# Minibinder variants against an Actinomycetes HIT domain-containing protein

The target was a HIT domain-containing protein from Actinomycetes.

Target sequence: MVPGKVLVAPRAHVEHAVRDLDEDAYLRLMRTVRRIALAVEAVVPSERTYLLSLGSRQGNAHLHWHIAPLPPGTPYEQQQYHALMTENGVIPWSAQQAADLAGRLRAVLSAHA

Starting binder: QGEEEFLSKELTPEEIEKYEKSKDKDNVVLILVQPGGSPSAKPAAVFAYNMETKKFTLLWELQ

Structure prediction before any mutation:
């Protein structure tokens, strides 16, 4: 699990990332996801951003996009799914560090577009 | 994953009321900032973003 991971979910109930949104709704949502991902890249060091939507019947069917900043220098063997799975290790990050990040993201995202 | 259920179960009545006053559900996304260290923990913060008005509202943050 990587520090700075953010979820983006429509408030209205939507389950399937593609077929449940008409083109305009899809593009508007993804424009917002892009904006949030750029804000995360501005405040969280990363060598690349992973974007995932993995809805299922396991209590997470509501559409949500993961924005996961891969830390700089992540070893070859720890990239892709390895970096995203908690059983492969979690980078230690205090509740206070998470709150500080949320404050910085709020500042960036609250600036006029 | 359980963030949607967590959101509905872990917010105070005041936070839920603030969220529910955002009646424009079709234009609103929720932004959940995940804490490090545990993927199942409460988010560090939750924002509502209105894609029409481009306004952010803090719904909840970890103390």
């Amino acid at each position: 699990m990587v520090p700075g991971k953010v979820l983006v979910a429509p408030r209205a109930h939507v389950e399937h990332a593609v077929r449940d949104l008409d083109e305009d709704a899809y593009l508007r949502l993804m424009r917002t996801v892009r904006r949030i991902a750029l804000a995360v890249e501005a405040v969280v060091p990363s060598e690349r951003t992973y974007l995932l939507s993995l809805g299922s019947r396991q209590g997470n069917a509501h559409l949500h996009w993961h924005i996961a900043p891969l830390p700089p220098g992540t070893p070859y063997e720890q990239q892709q799914y390895h970096a995203l799975m908690t059983e492969n290790g979690v980078i230690p990050w205090s509740a206070q560090q998470a709150a500080d990040l949320a404050g910085r993201l709020r500042a960036v995202l609250s600036a006029h577009a | 994953q359980g963030e949607e259920e967590f959101l509905s179960k872990e917010l105070t009545p005041e936070e839920i009321e603030k969220y529910e006053k955002s009646k424009d559900k079709d234009n609103v996304v929720l932004i959940l900032v995940q804490p490090g260290g545990s993927p199942s923990a409460k988010p560090a913060a939750v924002f509502a973003y209105n894609m029409e008005t481009k306004k952010f509202t803090l719904l909840w943050e970890l103390q």

All structures and effects on binding described here were computed by a prediction model, not measured in a laboratory.

## Binder loops and strands facing the target's arginines

The first variant carried Lys25Arg, in a binder loop where the lysine lay against target Arg11 despite their like charges. In silico, its affinity was on par with that of the starting design, which remained the incumbent, or best design so far. The arginine kept the same contact, and binder Glu20 gained a salt bridge to target Arg11. Exchanging one positive side chain for another probably left any repulsion in place.

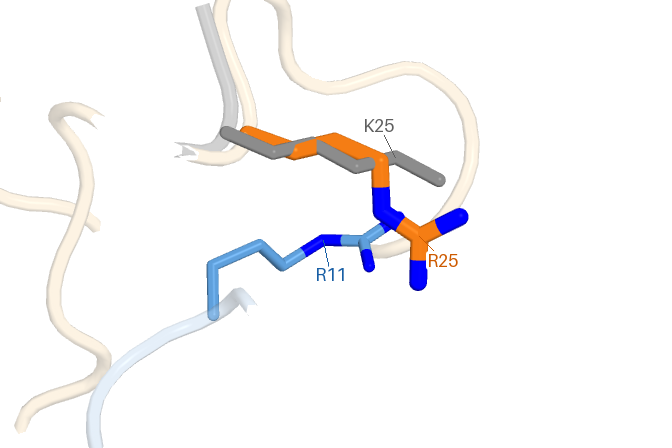
Lys25Arg beside target Arg11, with the old side chain in gray, the new one in orange and the target residue in blue. Here and below, any dashes link polar atoms that lie close in one sampled model; the discussion ignores those that don't recur across predictions.

Met51Glu replaced a loop methionine that rested on target Arg28 and Thr32. Grafting it onto the incumbent loosened the predicted grip on the target. The glutamate formed a salt bridge with target Arg35 but gave up both packing contacts, and binder Asp26 lost a backbone hydrogen bond to target Arg28. The charge pair apparently could not replace the methionine's fit against this helix.

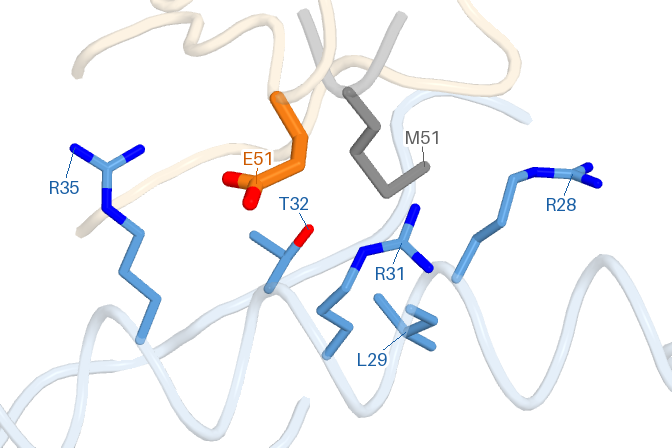
Met51Glu with target Arg28, Thr32 and Arg35.

Phe56Ile changed a residue in the binder's third strand that touched target Leu109. The modelled complex was tighter, and this variant became the incumbent. Isoleucine reached target Arg106 as well as Leu109, while binder Met51 gained contact with target Leu29 and binder Pro35 made a backbone hydrogen bond to target Trp93. The smaller, branched side chain suits a strand and may have let the sheet settle closer to the target's helices.

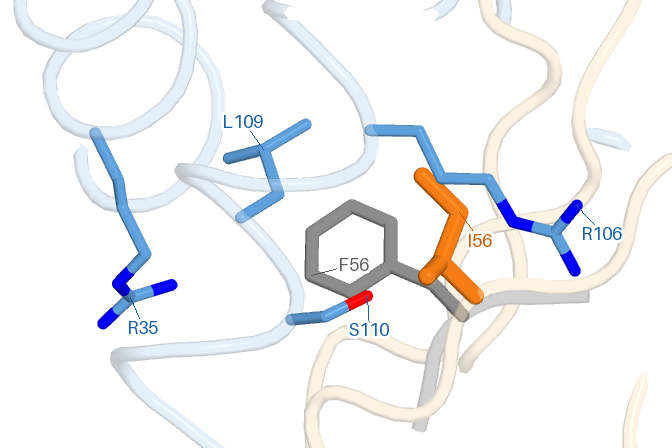
Phe56Ile with target Arg106, Leu109 and Ser110.

Gly37Leu+Phe47Tyr altered a loop glycine that grazed target Val90 and Trp93, and a second-strand ring lying on target Ala102 and Arg106. With the binder carrying both edits, predicted affinity held steady, and neither was kept. The leucine met target Met1, and the tyrosine kept the ring's contacts while adding a hydrogen bond to the backbone of target Ala102. Binder Pro35 lost its bond to target Trp93, so gains and losses may have cancelled.

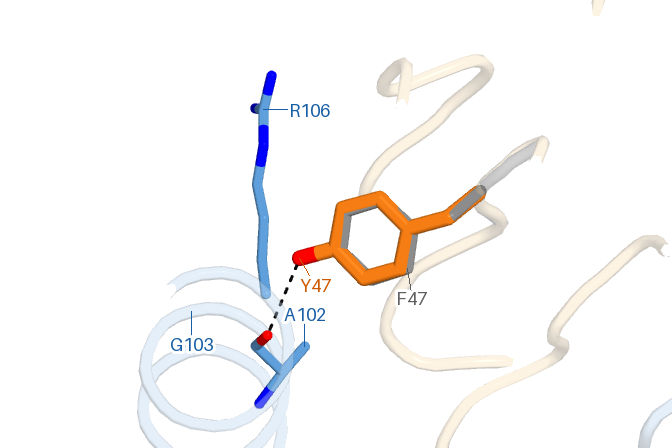
Phe47Tyr with target Ala102, Gly103 and Arg106.

Pro39Asn removed a loop proline that touched target Thr86. The model suggested that recognition of the target was unaffected, and the incumbent stayed. The asparagine found no lasting partner, which implied that the proline's contact had contributed little.

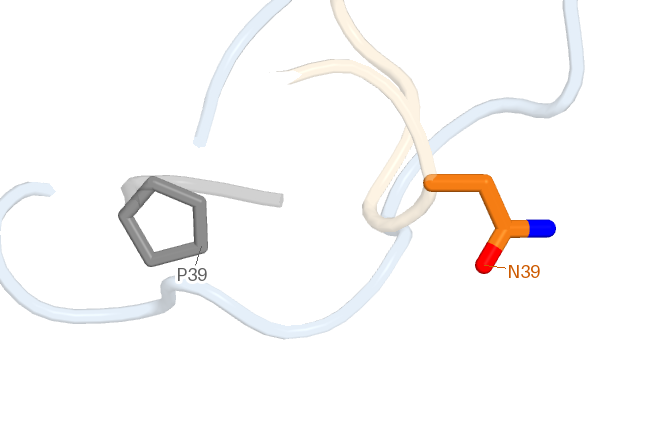
Pro39Asn, with the old binder laid onto the new pose and no target residue near enough to draw.

## The binder's helix and first strand

Glu10Tyr+Asp26Glu combined an edit at a helix glutamate that had no stable target contact with one at a loop aspartate that only brushed target Ala12 and Arg28. Computed affinity improved over the incumbent, and both edits were carried forward alongside Phe56Ile. The tyrosine packed against target Leu7, while the new glutamate stayed as peripheral as the aspartate. Within the helix, binder Glu3 gained a salt bridge to target Arg11 and binder Phe6 met target His62. Covering a leucine with an aromatic ring was a plausible cause, but neither edit was tested alone.

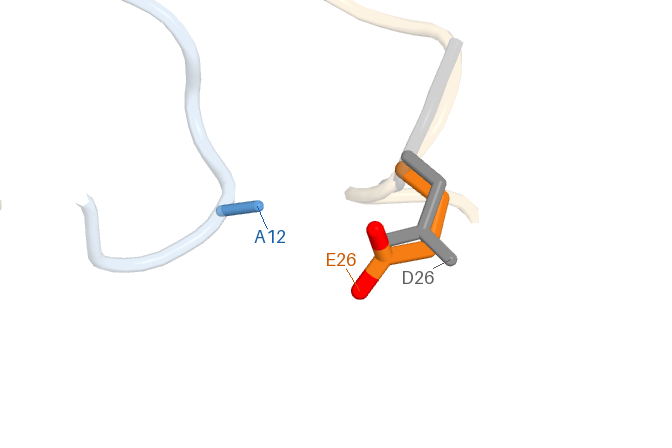
Asp26Glu beside target Ala12.

Lys9Leu changed a helix lysine that lay along target Gly59 and Asn60. Adding it left the modelled grip unchanged, and it was not retained. Leucine touched the same two residues, although binder Phe6 lost contact with target Leu7. The lysine's charge therefore seemed dispensable here.

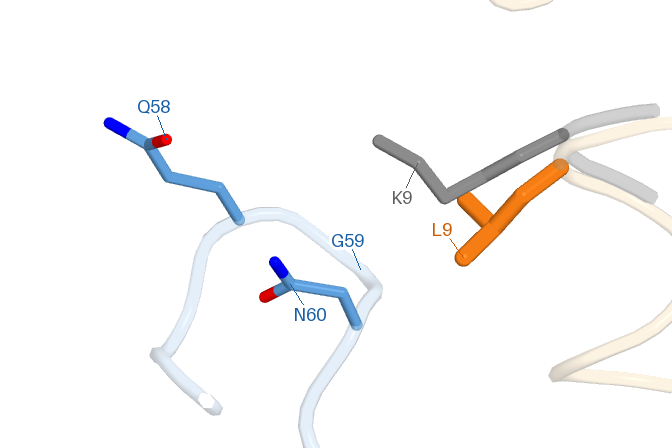
Lys9Leu with target Gln58, Gly59 and Asn60.

Phe6Glu+Lys54Glu replaced a helix ring nestled among target Leu7, Ala9, His62 and His64, and a third-strand lysine touching target Ala113 and the like-charged Arg35. The complex was predicted to be looser than the incumbent's. Binder Glu54 formed a salt bridge with target Arg35, but Glu6 had no persistent partner, and binder Tyr10 came away from target Leu7. Losing the aromatic packing probably outweighed the better charge pairing, though the two edits were not separated.

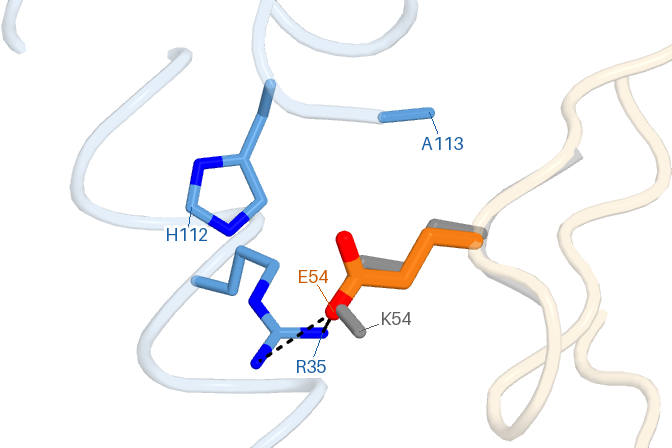
Lys54Glu with target Arg35, His112 and Ala113.

Lys9Ser+Ile31Phe edited the lysine beside target Gly59 and Asn60 together with a first-strand isoleucine that touched target Ile36. With this pair in the binder, predicted affinity fell. The serine hydrogen-bonded to target Asn60, and the phenylalanine reached target Val6, Val8, Ile36 and Leu109. However, binder Glu20 and Gln34 lost hydrogen bonds to target Arg11 and Gly4, respectively. The ring may have been too bulky for the strand to sit as before, but the serine could also have been responsible.

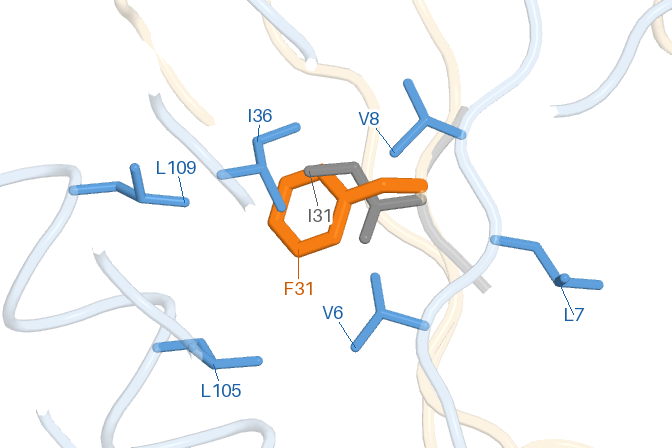
Ile31Phe among target Val6, Val8, Ile36 and Leu109.

Leu32Lys changed a first-strand residue that both packed against target Leu7 and paired with its backbone. The model suggested that this edit hindered recognition. Lysine preserved both interactions, but binder Phe6 lost target Leu7 and binder Lys9 lost target Asn60. A charged group was probably unwelcome in the nonpolar cluster where the binder's helix and strand met the target.

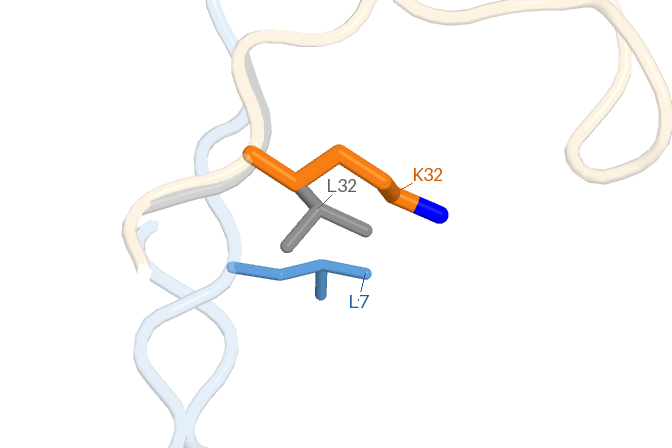
Leu32Lys against target Leu7.

Ile31Phe+Val33Glu altered two first-strand residues, the isoleucine on target Ile36 and a valine on target Leu101 and Ala102. In silico, affinity declined relative to the incumbent. The pose shifted: the phenylalanine now paired with the backbone of target Leu7, and the glutamate with that of target Lys5, to which it also made a salt bridge. The strand had apparently slipped by one residue, perhaps to keep the new charge off a nonpolar surface. Both variants containing Ile31Phe fared worse, but neither isolated it.

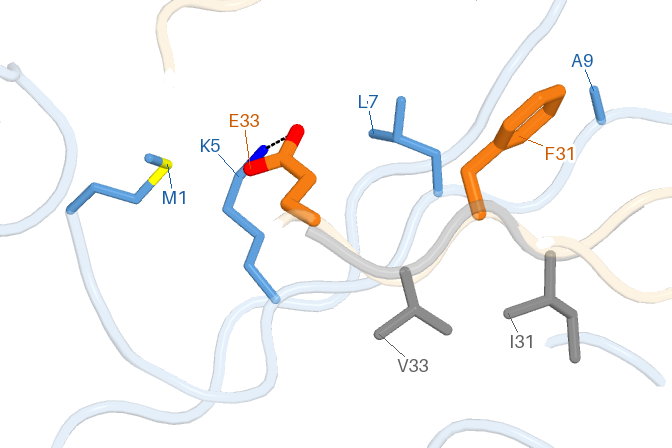
Ile31Phe+Val33Glu with target Met1, Lys5, Leu7 and Ala9, the old binder laid onto the new pose.

## Around target Arg11 and Thr32

Glu3Trp replaced a helix glutamate that lay against target Arg11 and formed a salt bridge with it. Grafted onto the incumbent, it made no difference to the predicted grip and was set aside. Tryptophan kept the packing without the charge pair, suggesting that this salt bridge was not essential.

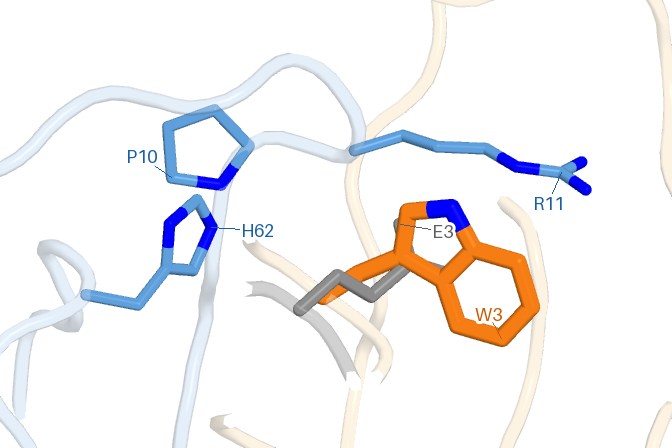
Glu3Trp with target Pro10, Arg11 and His62.

Met51Tyr changed the loop methionine, which by then touched target Arg28, Leu29 and Thr32. The modelled complex was looser than the incumbent's. Tyrosine kept only target Thr32 of those three and added a backbone hydrogen bond to target Arg35. As with glutamate at this position, a new polar interaction seemed a poor exchange for the packing of a flexible, nonpolar chain.

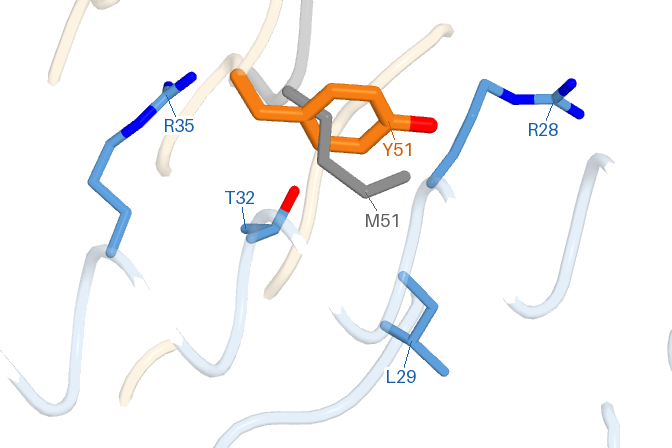
Met51Tyr with target Arg28, Leu29, Thr32 and Arg35.

Glu3Asp+Glu5Thr shortened two helix glutamates, the first paired with target Arg11 and the second resting on target Gly59. With both edits present, affinity was expected to hold steady, so the incumbent stood. Aspartate preserved the salt bridge, whereas threonine made no lasting contact. Neither position appeared to need the full reach of glutamate.

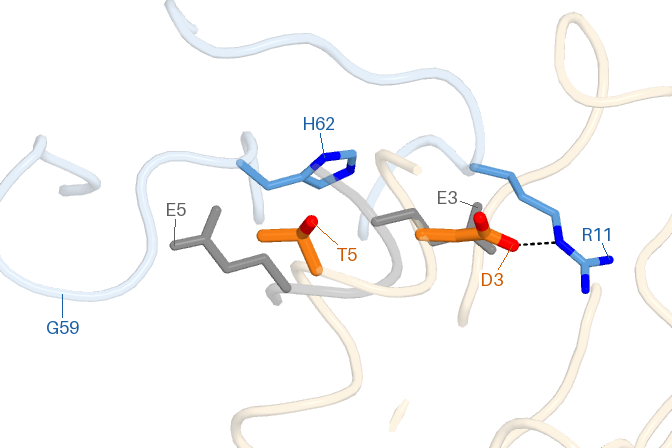
Glu3Asp+Glu5Thr with target Arg11, Gly59 and His62.

Glu3Ser removed the charge from the same partner of target Arg11. The model indicated no effect on recognition, and the edit was not kept. Serine hydrogen-bonded to the backbone of target Arg11 and touched both that residue and His62. With large, small and acidic replacements all faring alike, binder position 3 looked permissive.

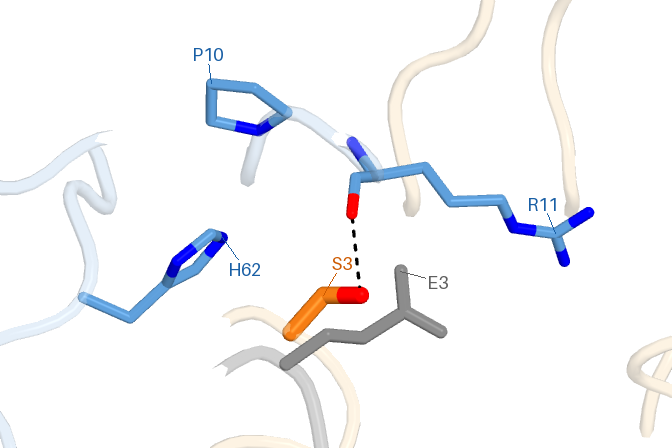
Glu3Ser with target Pro10, Arg11 and His62.

Val29Leu enlarged a first-strand valine that sat on target Val8, Ala9 and Pro10. Computed affinity dropped below the incumbent's. The leucine kept those contacts and also reached target Leu29 and Thr32, but binder Phe6 lost target Leu7 and binder Gln34 lost its hydrogen bond to target Gly4. The extra bulk may have disturbed the fit elsewhere, and leucine also favors strands less than valine does.

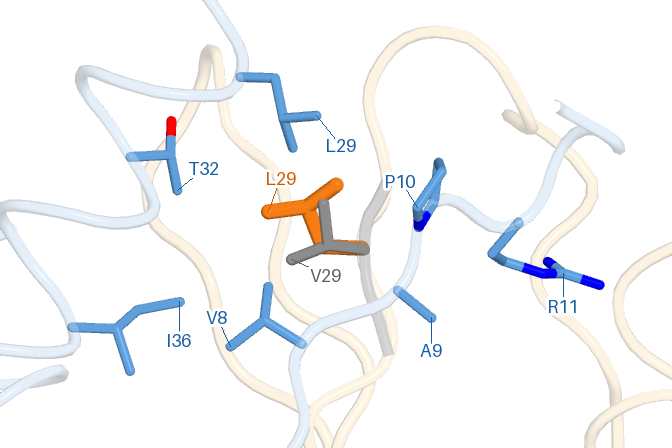
Val29Leu with target Val8, Ala9, Pro10, Leu29 and Thr32.

## The loops flanking the binder's first strand

Tyr19Ile replaced a loop tyrosine that leaned on target Arg11. Adding it improved the predicted grip, and this variant became the incumbent. Isoleucine made only glancing contact with that arginine, while in the third strand binder Lys54 gained target His112 and binder Ile56 gained target Ser110. The local contacts did not explain the gain, although removing the ring may have let the binder reseat.

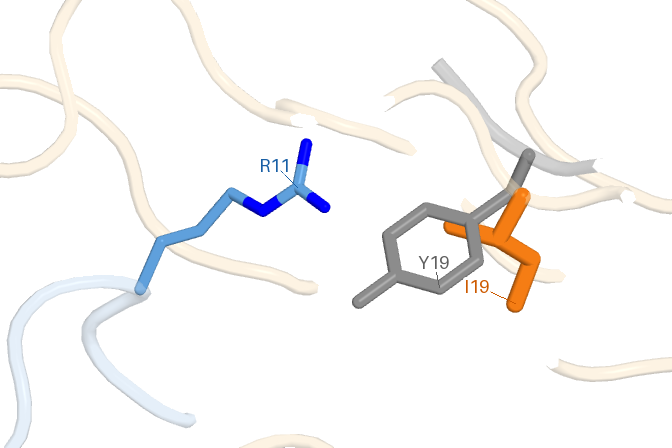
Tyr19Ile beside target Arg11.

Pro35Trp changed a loop proline that touched target Lys5 and Leu7. The complex was predicted to be about as tight as the incumbent's, and the edit was not retained. Tryptophan lay instead along target Trp93, Ser94, Ala95 and Ala98, while binder Val33 lost target Leu101 and binder Gln34 lost target Trp93. The loop seemed to have traded one set of contacts for another of similar worth.

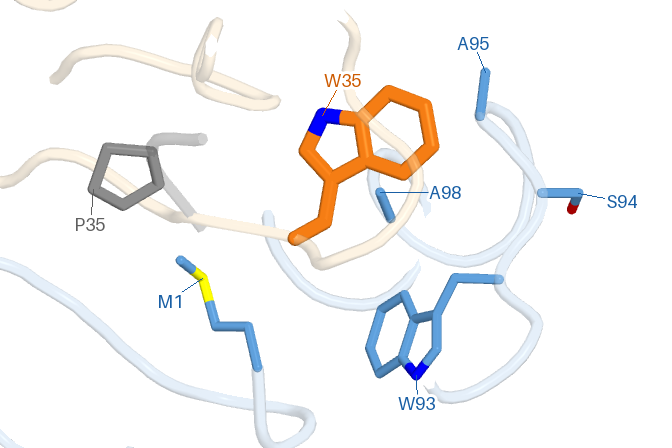
Pro35Trp with target Trp93, Ser94, Ala95 and Ala98, the old binder laid onto the new pose.

## The interface as a whole

The best design carried Glu10Tyr+Tyr19Ile+Asp26Glu+Phe56Ile. It ranked far above the start in predicted binding, and its interface was modelled with confidence.

Final binder: QGEEEFLSKYLTPEEIEKIEKSKDKENVVLILVQPGGSPSAKPAAVFAYNMETKKITLLWELQ

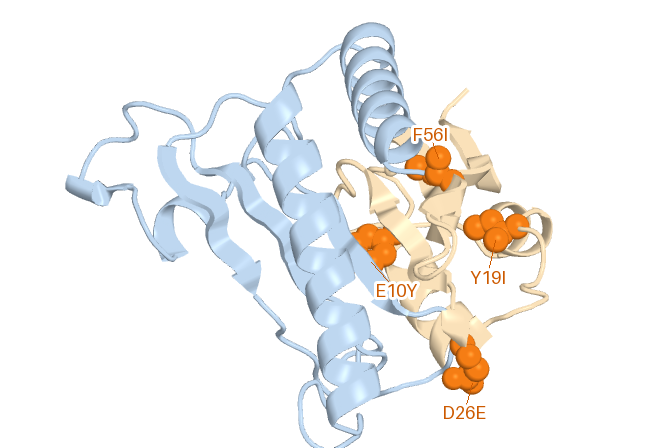
The final complex, with the target in pale blue, the binder in pale orange and side chains that differ from the start as orange spheres.

The predictions favored a binder built around strand pairing, with the backbones of binder Val28, Leu30, Leu32 and Gln34 bonded to target Arg11, Ala9, Leu7 and Lys5, respectively. Between those positions, they favored compact, branched, nonpolar side chains: binder Val29 on target Val8 to Pro10, binder Ile31 on target Ile36, and binder Val33 on target Leu101 and Ala102.

Beside that strand, target Leu7 was best served by a nonpolar cover of binder Phe6, Tyr10 and Leu32, although the tyrosine was only ever introduced together with Asp26Glu. Against the target's helices, the predictions preferred flexible methionine at binder position 51 and isoleucine over phenylalanine at 56, with the rings of binder Phe47 and Tyr49 packed alongside. Isoleucine was also preferred to tyrosine at binder position 19. Binder positions 3, 25, 35 and 39 tolerated the replacements tried, without benefit.

The predictions argued against placing a charge at binder position 32, enlarging Val29 to leucine, or exchanging Met51 for glutamate or tyrosine. Less certainly, because the edits came in pairs, they disfavored a charge at binder position 6 or 33 and a ring at 31. New salt bridges and extra contacts did not reliably raise predicted affinity, and the favored designs kept both the strand register and the nonpolar packing around it.